The target is a bacterial protein containing a resolvase/invertase-type recombinase catalytic domain. The site is a long, mostly helical surface, where hydrophobic side chains lie among charged ones beside a short stretch of strand and loop.

Target sequence: MARIGYARVSTCEQTLDLQTDALKAANCDRIFTDKGISAIAKSRPGFKKALSSLRHGDSLVLWKMDRAFRSLRHALDILDHFERDGIDFMVLTEGIDTTTPMGRCFFQIRNAFGELERNLISERTVAGLAAARKRGVKLGRPCALTPKQILDARRRKSAGEDMSVIAEHHRVNVRTLYRAVNGC

The starting design is a 91-residue minibinder: ELSPAEFKRKVLKFLKKARKLLIDSVPTVEKDEELGEREFKKFEKEFFESFPDAGPQQRGMLFIFWAQFERIRRRFRRALRREFRRLRRRQ

Computed backbone of the complex, before any changes:
């Protein structure tokens, strides 16, 4: 199992030795670099080589997140691949290390977020939520009152019945009744 | 610093709240985007404030989980906007 280090500086930065020293102290087996290249550059040959060197059970080691990733969104895309391919990830200054028991929890939690994404963004779920909104059905909160109860409550309110009495009849608090009658 | 089990339990408990936030936000899509954004910002504050005892590694992980949730929210709301446009064309 290898530790593959990556270090990058732009043309205005002089931290490459600091980064490579930290990566050596972290026992990286290989260190790839990009000199004078920004994180958003279209060509980063050192980064490409670092990624292509990673095998199952290896670790990518960075000094800071912003040395490799142009954004947290970019980091998420790479981490999705690492999770699938069994590649670990370390960021020295942020203290992230997916090889530890805490780091294994990191992947477990990320998998739970992935499951949420797949379930919510399925074609059937999105279509159902959109159709329910078009019908005027209140989404995501249990409605304390049924449509028939709301119609009854509106009729009683129009007839001059006290809101607290109507709320007691339907076994809800007055605030819940007020919301249902006025917001629907 | 929370143990691995405690940290996992707390984040997964928050993930349930995150699911509910997304579903509850459906009425705001296209109709009240400002309310949708205010509710999301309130939830962000609640998320990070729920972990006062988090160590440095745990805080780094929380930023990544939040970024992932933000990506999920963006994709979810975009999918809904596409579906609402489709439903309007069927009138």
């Amino acid at each position: 199992m290898a530790r593959i280090g990556y270090a990058r500086v732009s043309t205005c930065e002089q931290t490459l030795d600091l980064q490579t020293d930290a990566l050596k102290a972290a026992n990286c087996d290989r260190i790839f670099t990009d000199k004078g290249i920004s994180a958003i550059a279209k060509s980063r040959p050192g980064f490409k080589k670092a990624l292509s060197s990673l095998r199952h059970g290896d670790s990518l080691v960075l000094w800071k997140m912003d040395r490799a990733f142009r954004s947290l969104r970019h980091a998420l895309d790479i981490l999705d691949h690492f999770e699938r391919d069994g590649i670990d990830f370390m960021v020295l200054t942020e203290g992230i290390d997916t090889t530890t028991p805490m780091g294994r929890c990191f992947f477990q939690i990320r998998n739970a977020f992935g499951e949420l994404e797949r379930n919510l963004i399925s074609e059937r779920t999105v279509a159902g939520l959109a159709a329910a909104r078009k019908r005027g059905v209140k989404l995501g909160r249990p409605c304390a009152l049924t449509p028939k109860q709301i119609l009854d409550a509106r009729r009683r309110k129009s007839a001059g019945e006290d809101m607290s009495v109507i709320a007691e009849h339907h076994r809800v608090n007055v605030r819940t009744l007020y919301r249902a009658v006025n917001g629907c | 610093e929370l143990s691995p089990a405690e940290f996992k339990r707390k984040v997964l408990k928050f993930l349930k709240k995150a699911r509910k936030l997304l579903i509850d936000s459906v009425p705001t899509v296209e109709k009240d985007e400002e309310l949708g954004e205010r509710e999301f910002k309130k939830f962000e504050k609640e998320f990070f404030e729920s972990f006062p005892d988090a160590g440095p590694q745990q805080r780094g992980m929380l930023f990544i989980f939040w970024a992932q949730f933000e990506r999920i929210r963006r994709r979810f709301r975009r999918a809904l906007r596409r579906e609402f446009r489709r439903l309007r064309r069927r009138q």

The binder meets the site with its first and third helices. Each round makes one or more changes to the incumbent, the best design so far. All structures and binding outcomes here are predicted, not measured.

## Round 1: F7E, L15S, F65V, E83F

Under F7E, L15S, F65V and E83F, predicted binding is severely impaired. In the incumbent, binder residues F7, L15 and F65 cover a hydrophobic strip that includes the target's M102, F106, I109 and F113, while binder E83 rests against target V126, A127 and A130. The variant cannot be placed reliably. Lost hydrophobic cover is a plausible cause, but no single change can be blamed.

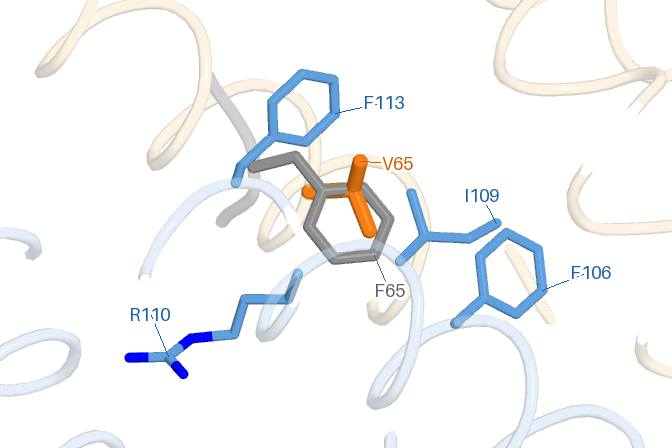
F65V beside target F106, I109, R110 and F113, with the old side chain gray, the new one orange and target residues blue. Each close-up shows one of several predicted models, with close polar atoms joined by dashes; some don't hold up in repeat predictions, and the text doesn't count them.

## Round 2: R19K, K31S, E33D, A79R

For the R19K, K31S, E33D and A79R variant, predicted affinity stays level. Binder K19 meets target L116 just as arginine does, S31 gives up target R133, and position 33 has no lasting contact either way. The longer binder R79 keeps target V126 and hydrogen-bonds to the backbone of target I121, but the set brings no net gain and is dropped.

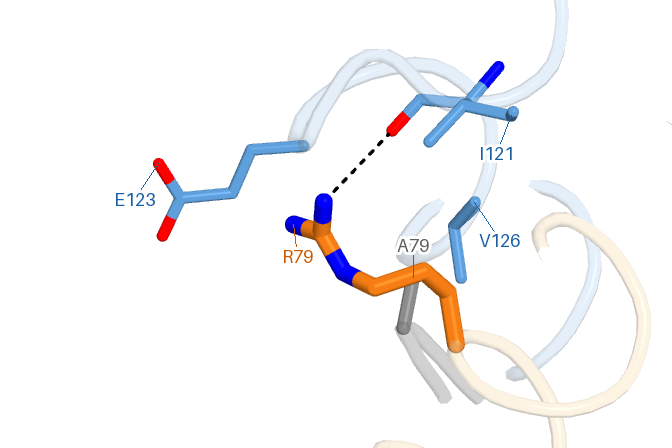
A79R with target I121, E123 and V126.

## Round 3: A18M, K31S, F65L, R90G

According to the model, combining A18M, K31S, F65L and R90G likely has no effect on binding. Binder M18 newly reaches target F113, and L65 retains phenylalanine's partners. Binder S31 again loses target R133, while position 90 stays off the interface. Gains and losses may be cancelling, and the starting design remains the incumbent.

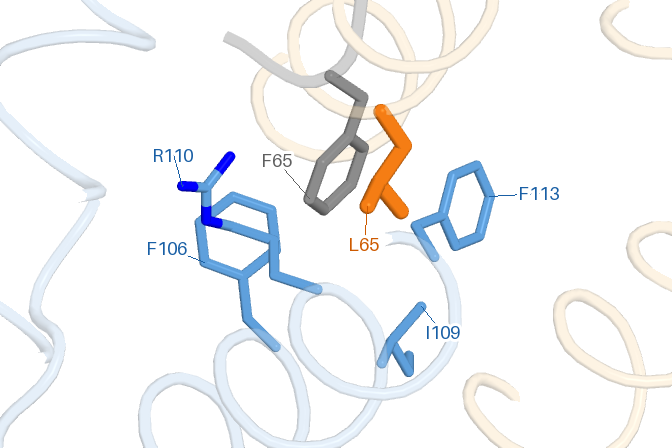
F65L among target F106, I109, R110 and F113.

## Round 4: K8L

The K8L variant is predicted to bind about as strongly as the incumbent. Leucine still lies against target Q108 and I109, but forfeits lysine's hydrogen bond to Q108 and its contact with target C105. That bond seems dispensable, though replacing the lysine offers no advantage.

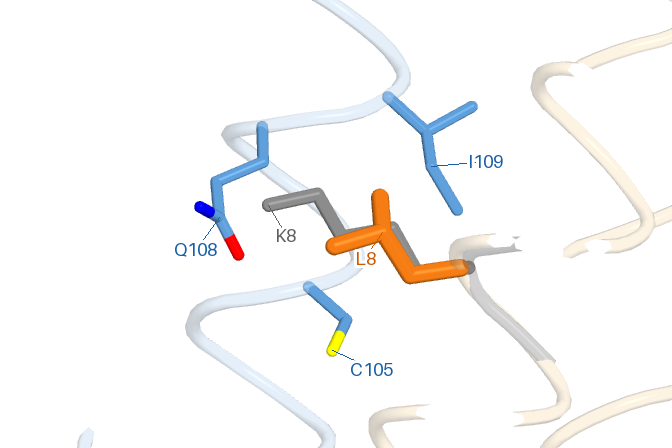
K8L near target C105, Q108 and I109, with the old binder laid onto the new pose.

## Round 5: I72V

Our model estimates that I72V does not change binding. Valine, one carbon smaller, keeps target E117 and trades target F113 for L116. Either branched hydrophobic side chain appears adequate here, and isoleucine stays.

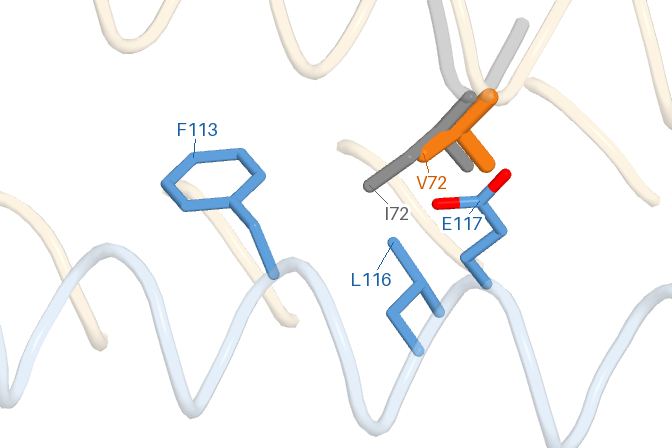
I72V with target F113, L116 and E117.

## Round 6: D24S

Under D24S, predicted binding is preserved. The binder's aspartate only grazes target G140, and serine makes no lasting contact, so there is probably little to lose by removing this charge. The starting design continues as the incumbent.

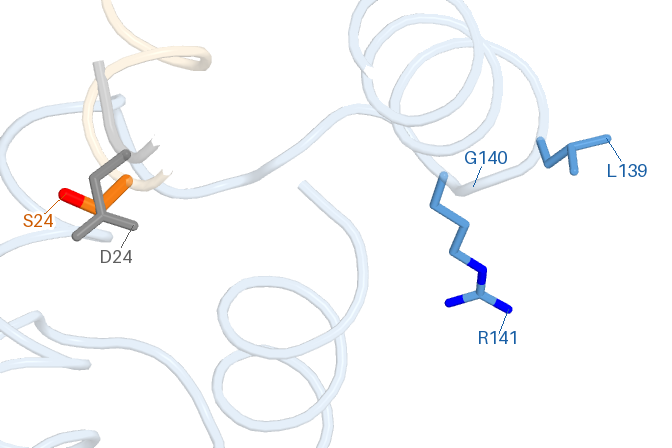
D24S near target L139, G140 and R141.

## Round 7: L15M, F65M, I72Q, A79Y

For the L15M, F65M, I72Q and A79Y variant, computed affinity falls. Binder M15 loses target L116, and binder M65 loses target R110 and F113. The polar Q72 adds a hydrogen bond to the backbone of target F113, while binder Y79 leaves target V126 and only brushes T125. Thinner hydrophobic packing may explain the drop, though the individual effects cannot be separated.

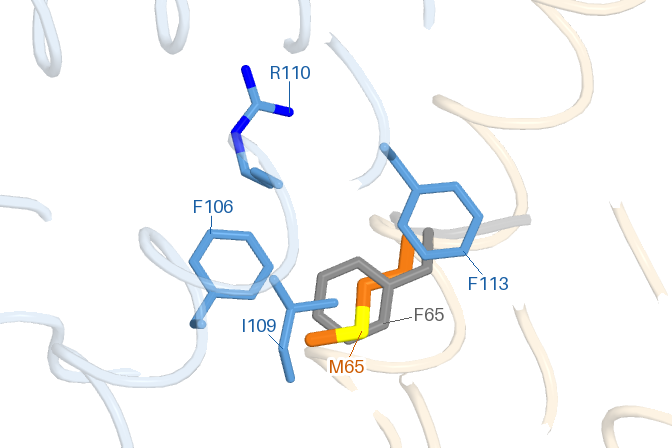
F65M beside target F106, I109, R110 and F113.

## Round 8: P56K

From what the model says, P56K likely enhances binding, and this variant becomes the incumbent. Near the beginning of the binder's third helix, proline hardly reaches target E94. Lysine lies against that residue and hydrogen-bonds to the backbone of target T93. Its length and ability to donate hydrogen bonds plausibly suit this acidic loop.

A salt bridge also appears between binder R71 and target E117, but it appears without benefit in rounds 2, 5 and 6, making it a weaker explanation.

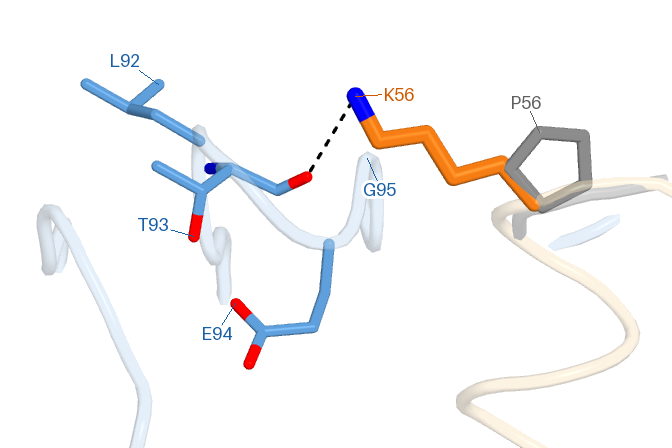
P56K with target L92, T93, E94 and G95.

## Round 9: Q57H

The Q57H variant is expected to bind less strongly than the incumbent. Glutamine nestles against target G95, I96 and M102 and hydrogen-bonds to the backbone of target D97. Histidine touches only target E94 and G95, and binder K56 loses its packing against E94. The rigid ring seems unable to follow glutamine's path along the strand, so Q57 stays.

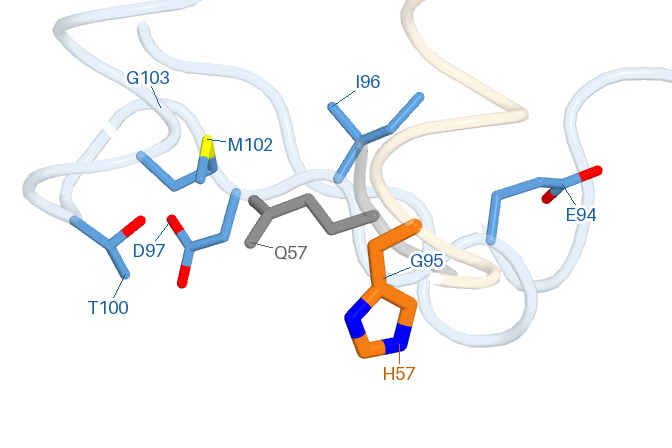
Q57H beside target residues including E94, G95, I96, D97 and M102.

## Round 10: Q57E

Our model estimates that Q57E leaves binding unchanged. Glutamate has nearly the shape of glutamine and retains both its packing and the hydrogen bond to the target's D97 backbone. Taken with histidine, this suggests that shape and a well-placed hydrogen-bond acceptor matter more here than charge. The incumbent keeps glutamine.

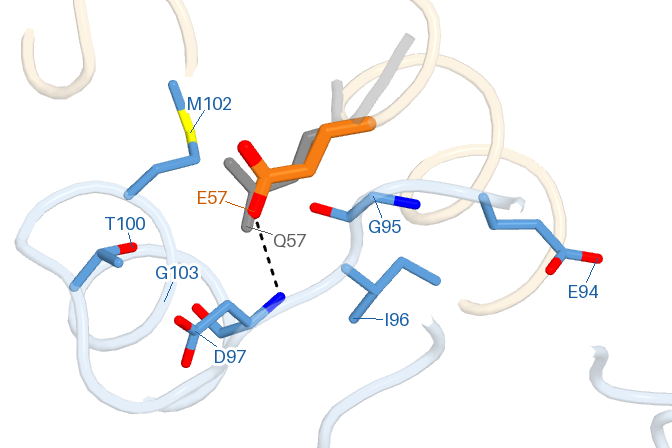
Q57E beside target residues including G95, I96, D97 and M102.

## Round 11: S3W, F65V, R71M, F76E

With S3W, F65V, R71M and F76E, predicted binding is greatly impaired, and no dependable complex emerges. In the incumbent, binder S3 only skims target M102, but the other positions are well engaged. Methionine cannot replace binder R71's salt bridges to target D77, D80 and E117. Glutamate puts a charge where binder F76 meets target L120, I121 and L129, and valine shortens the reach of binder position 65. Any of these could contribute.

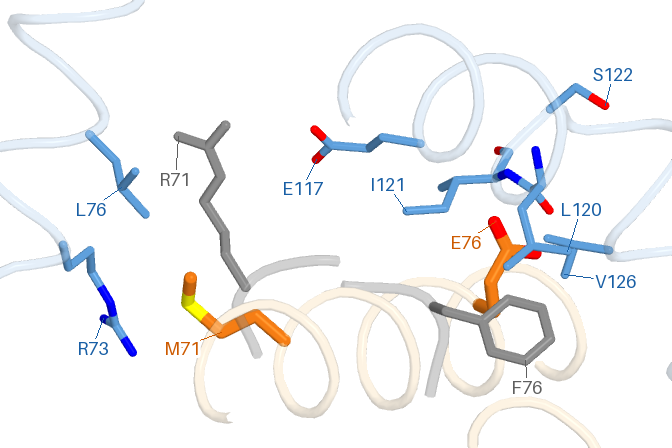
F76E and R71M near target residues including L76, E117, L120 and I121, with the variant laid onto the earlier design's pose.

## Round 12: F65L

For the F65L variant, predicted affinity rises, giving a new incumbent that also carries P56K. Leucine touches target F106, I109, R110 and F113, just as phenylalanine does. Elsewhere, binder P4 gains target C105, and binder R71 loses its bridge to target E117.

The contacts alone do not explain the gain, although the smaller side chain may fit more comfortably. In round 3, the accompanying changes or the different background may have hidden this benefit.

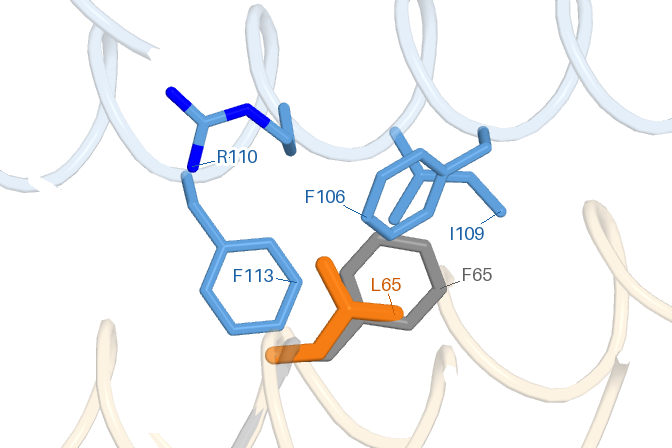
F65L against target F106, I109, R110 and F113.

## Round 13: L65Y

According to the model, L65Y likely diminishes binding. Tyrosine keeps leucine's partners and even hydrogen-bonds to the backbone of target F106, while binder P4 loses target C105 and binder F76 loses target I121. Both aromatic residues now trail leucine, suggesting that a bulky ring fits less well, even with an added hydrogen bond. L65 stays.

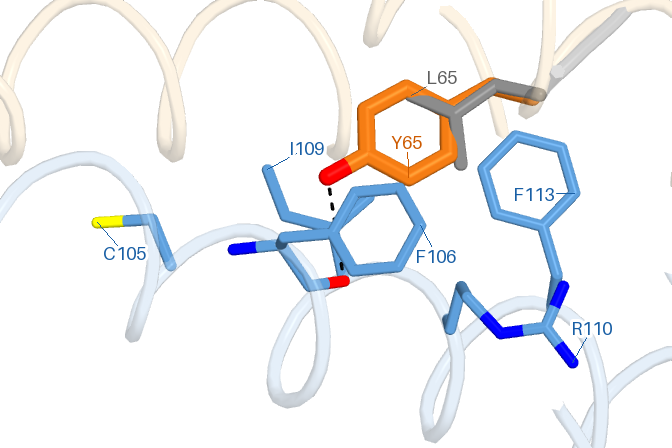
L65Y with target C105, F106, I109, R110 and F113.

## Round 14: F63K

The F63K variant seems, in the prediction, to bind about as strongly as the incumbent. Both side chains make only glancing contact with target L72, which probably explains why swapping an aromatic ring for a positive charge matters so little. The change is not kept.

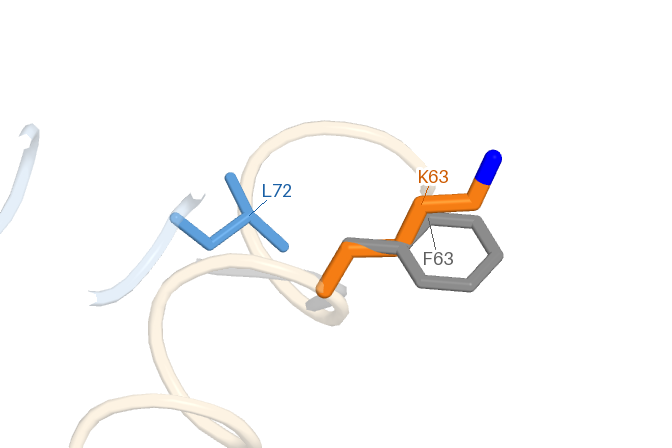
F63K near target L72, with the old binder laid onto the new pose.

## Round 15: F7L, A67L, R74H, L87W

Our model estimates that F7L, A67L, R74H and L87W together diminish binding. Binder L7 scarcely reaches target M102 and I109, and binder L67, despite its greater size, loses alanine's contacts with target L72 and L76. Binder W87 keeps target K134 but loses A130. R74H removes a possible repulsion from target R73, yet any benefit appears outweighed by lost packing. The incumbent stands.

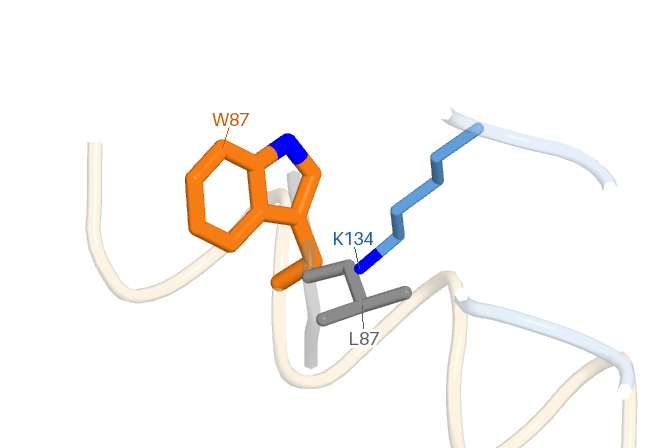
L87W beside target K134, with the old binder laid onto the new pose.

## Round 16: L15K, G60A, A79R, F84R

Under L15K, G60A, A79R and F84R, predicted binding is improved, and all four changes enter the incumbent. Binder K15 retains target A112, F113 and L116, presumably through the hydrocarbon part of its side chain. Where glycine just brushes target I96, binder A60 adds a methyl group and settles against target E94 and I96.

Farther along, binder R79 reaches target I121 as well as V126, while binder R84 keeps target R133 but loses A130. The added packing may help, but no change is isolated, and A79R is also part of the neutral set in round 2.

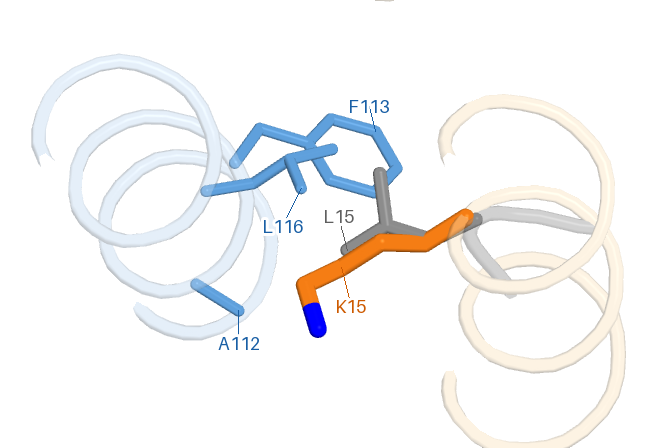
L15K with target A112, F113 and L116, with the old binder laid onto the new pose.

## Round 17: F7W, Q57M, A60R, R74D

For the F7W, Q57M, A60R and R74D variant, computed affinity falls sharply. Binder M57 loses glutamine's hydrogen bond to target D97 and nearly all its packing. Binder W7 trades target I109 for C105, and binder D74 loses touch with target R73. Although binder R60 forms a salt bridge with target E94, the whole binder shifts, and its P4 leaves target P101, M102 and C105. Added bulk and a lost strand anchor may share responsibility, and none of the changes is kept.

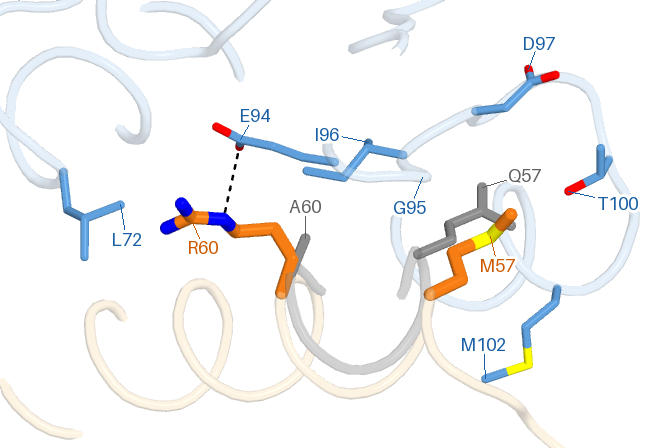
Q57M and A60R near target residues including E94, G95, I96, D97 and M102.

## What this target wants

The best design overall comes from round 16. It carries L15K, P56K, G60A, F65L, A79R and F84R, and is predicted to bind far better than the starting design.

Final sequence: ELSPAEFKRKVLKFKKKARKLLIDSVPTVEKDEELGEREFKKFEKEFFESFPDAGKQQRAMLFILWAQFERIRRRFRRRLRRERRRLRRRQ

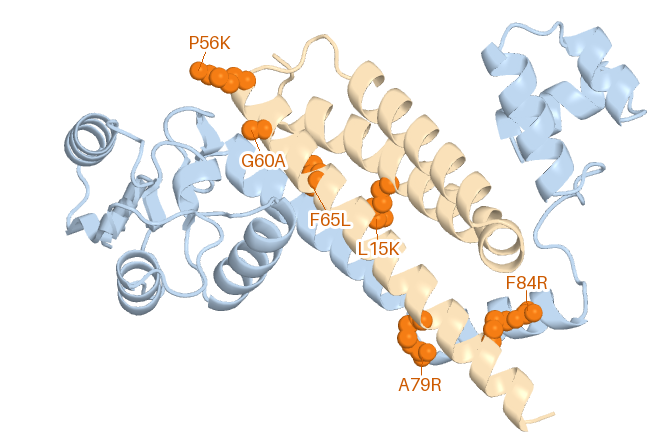
The whole final complex, with the target pale blue, the binder pale orange and side chains that differ from the start as orange spheres.

The predictions favor close hydrophobic cover of the target's M102, F106, I109 and F113, supplied by binder F7, V11, M61, I64, L65 and F69. At binder position 65, leucine does better than phenylalanine or tyrosine, while valine and methionine appear only in losing combinations. Binder position 15 accommodates leucine or lysine, both of which reach target L116.

At the target's loop and strand, the predictions favor lysine at binder position 56 and glutamine or glutamate at 57, each hydrogen-bonding to backbone. Histidine at 57 is best avoided. The best design also has small alanines at 60 and 67, Q68 bonding to target R110, R71 and R75 facing target acids, and hydrophobic F76 against target L120 and L129, though none of these is tested alone.

Binder positions 8, 24, 63 and 72 each tolerate the single change tried, without gain. Above all, the predictions favor keeping the central packing and the strand anchor intact: a new hydrogen bond or salt bridge is no reason to accept a poorer fit.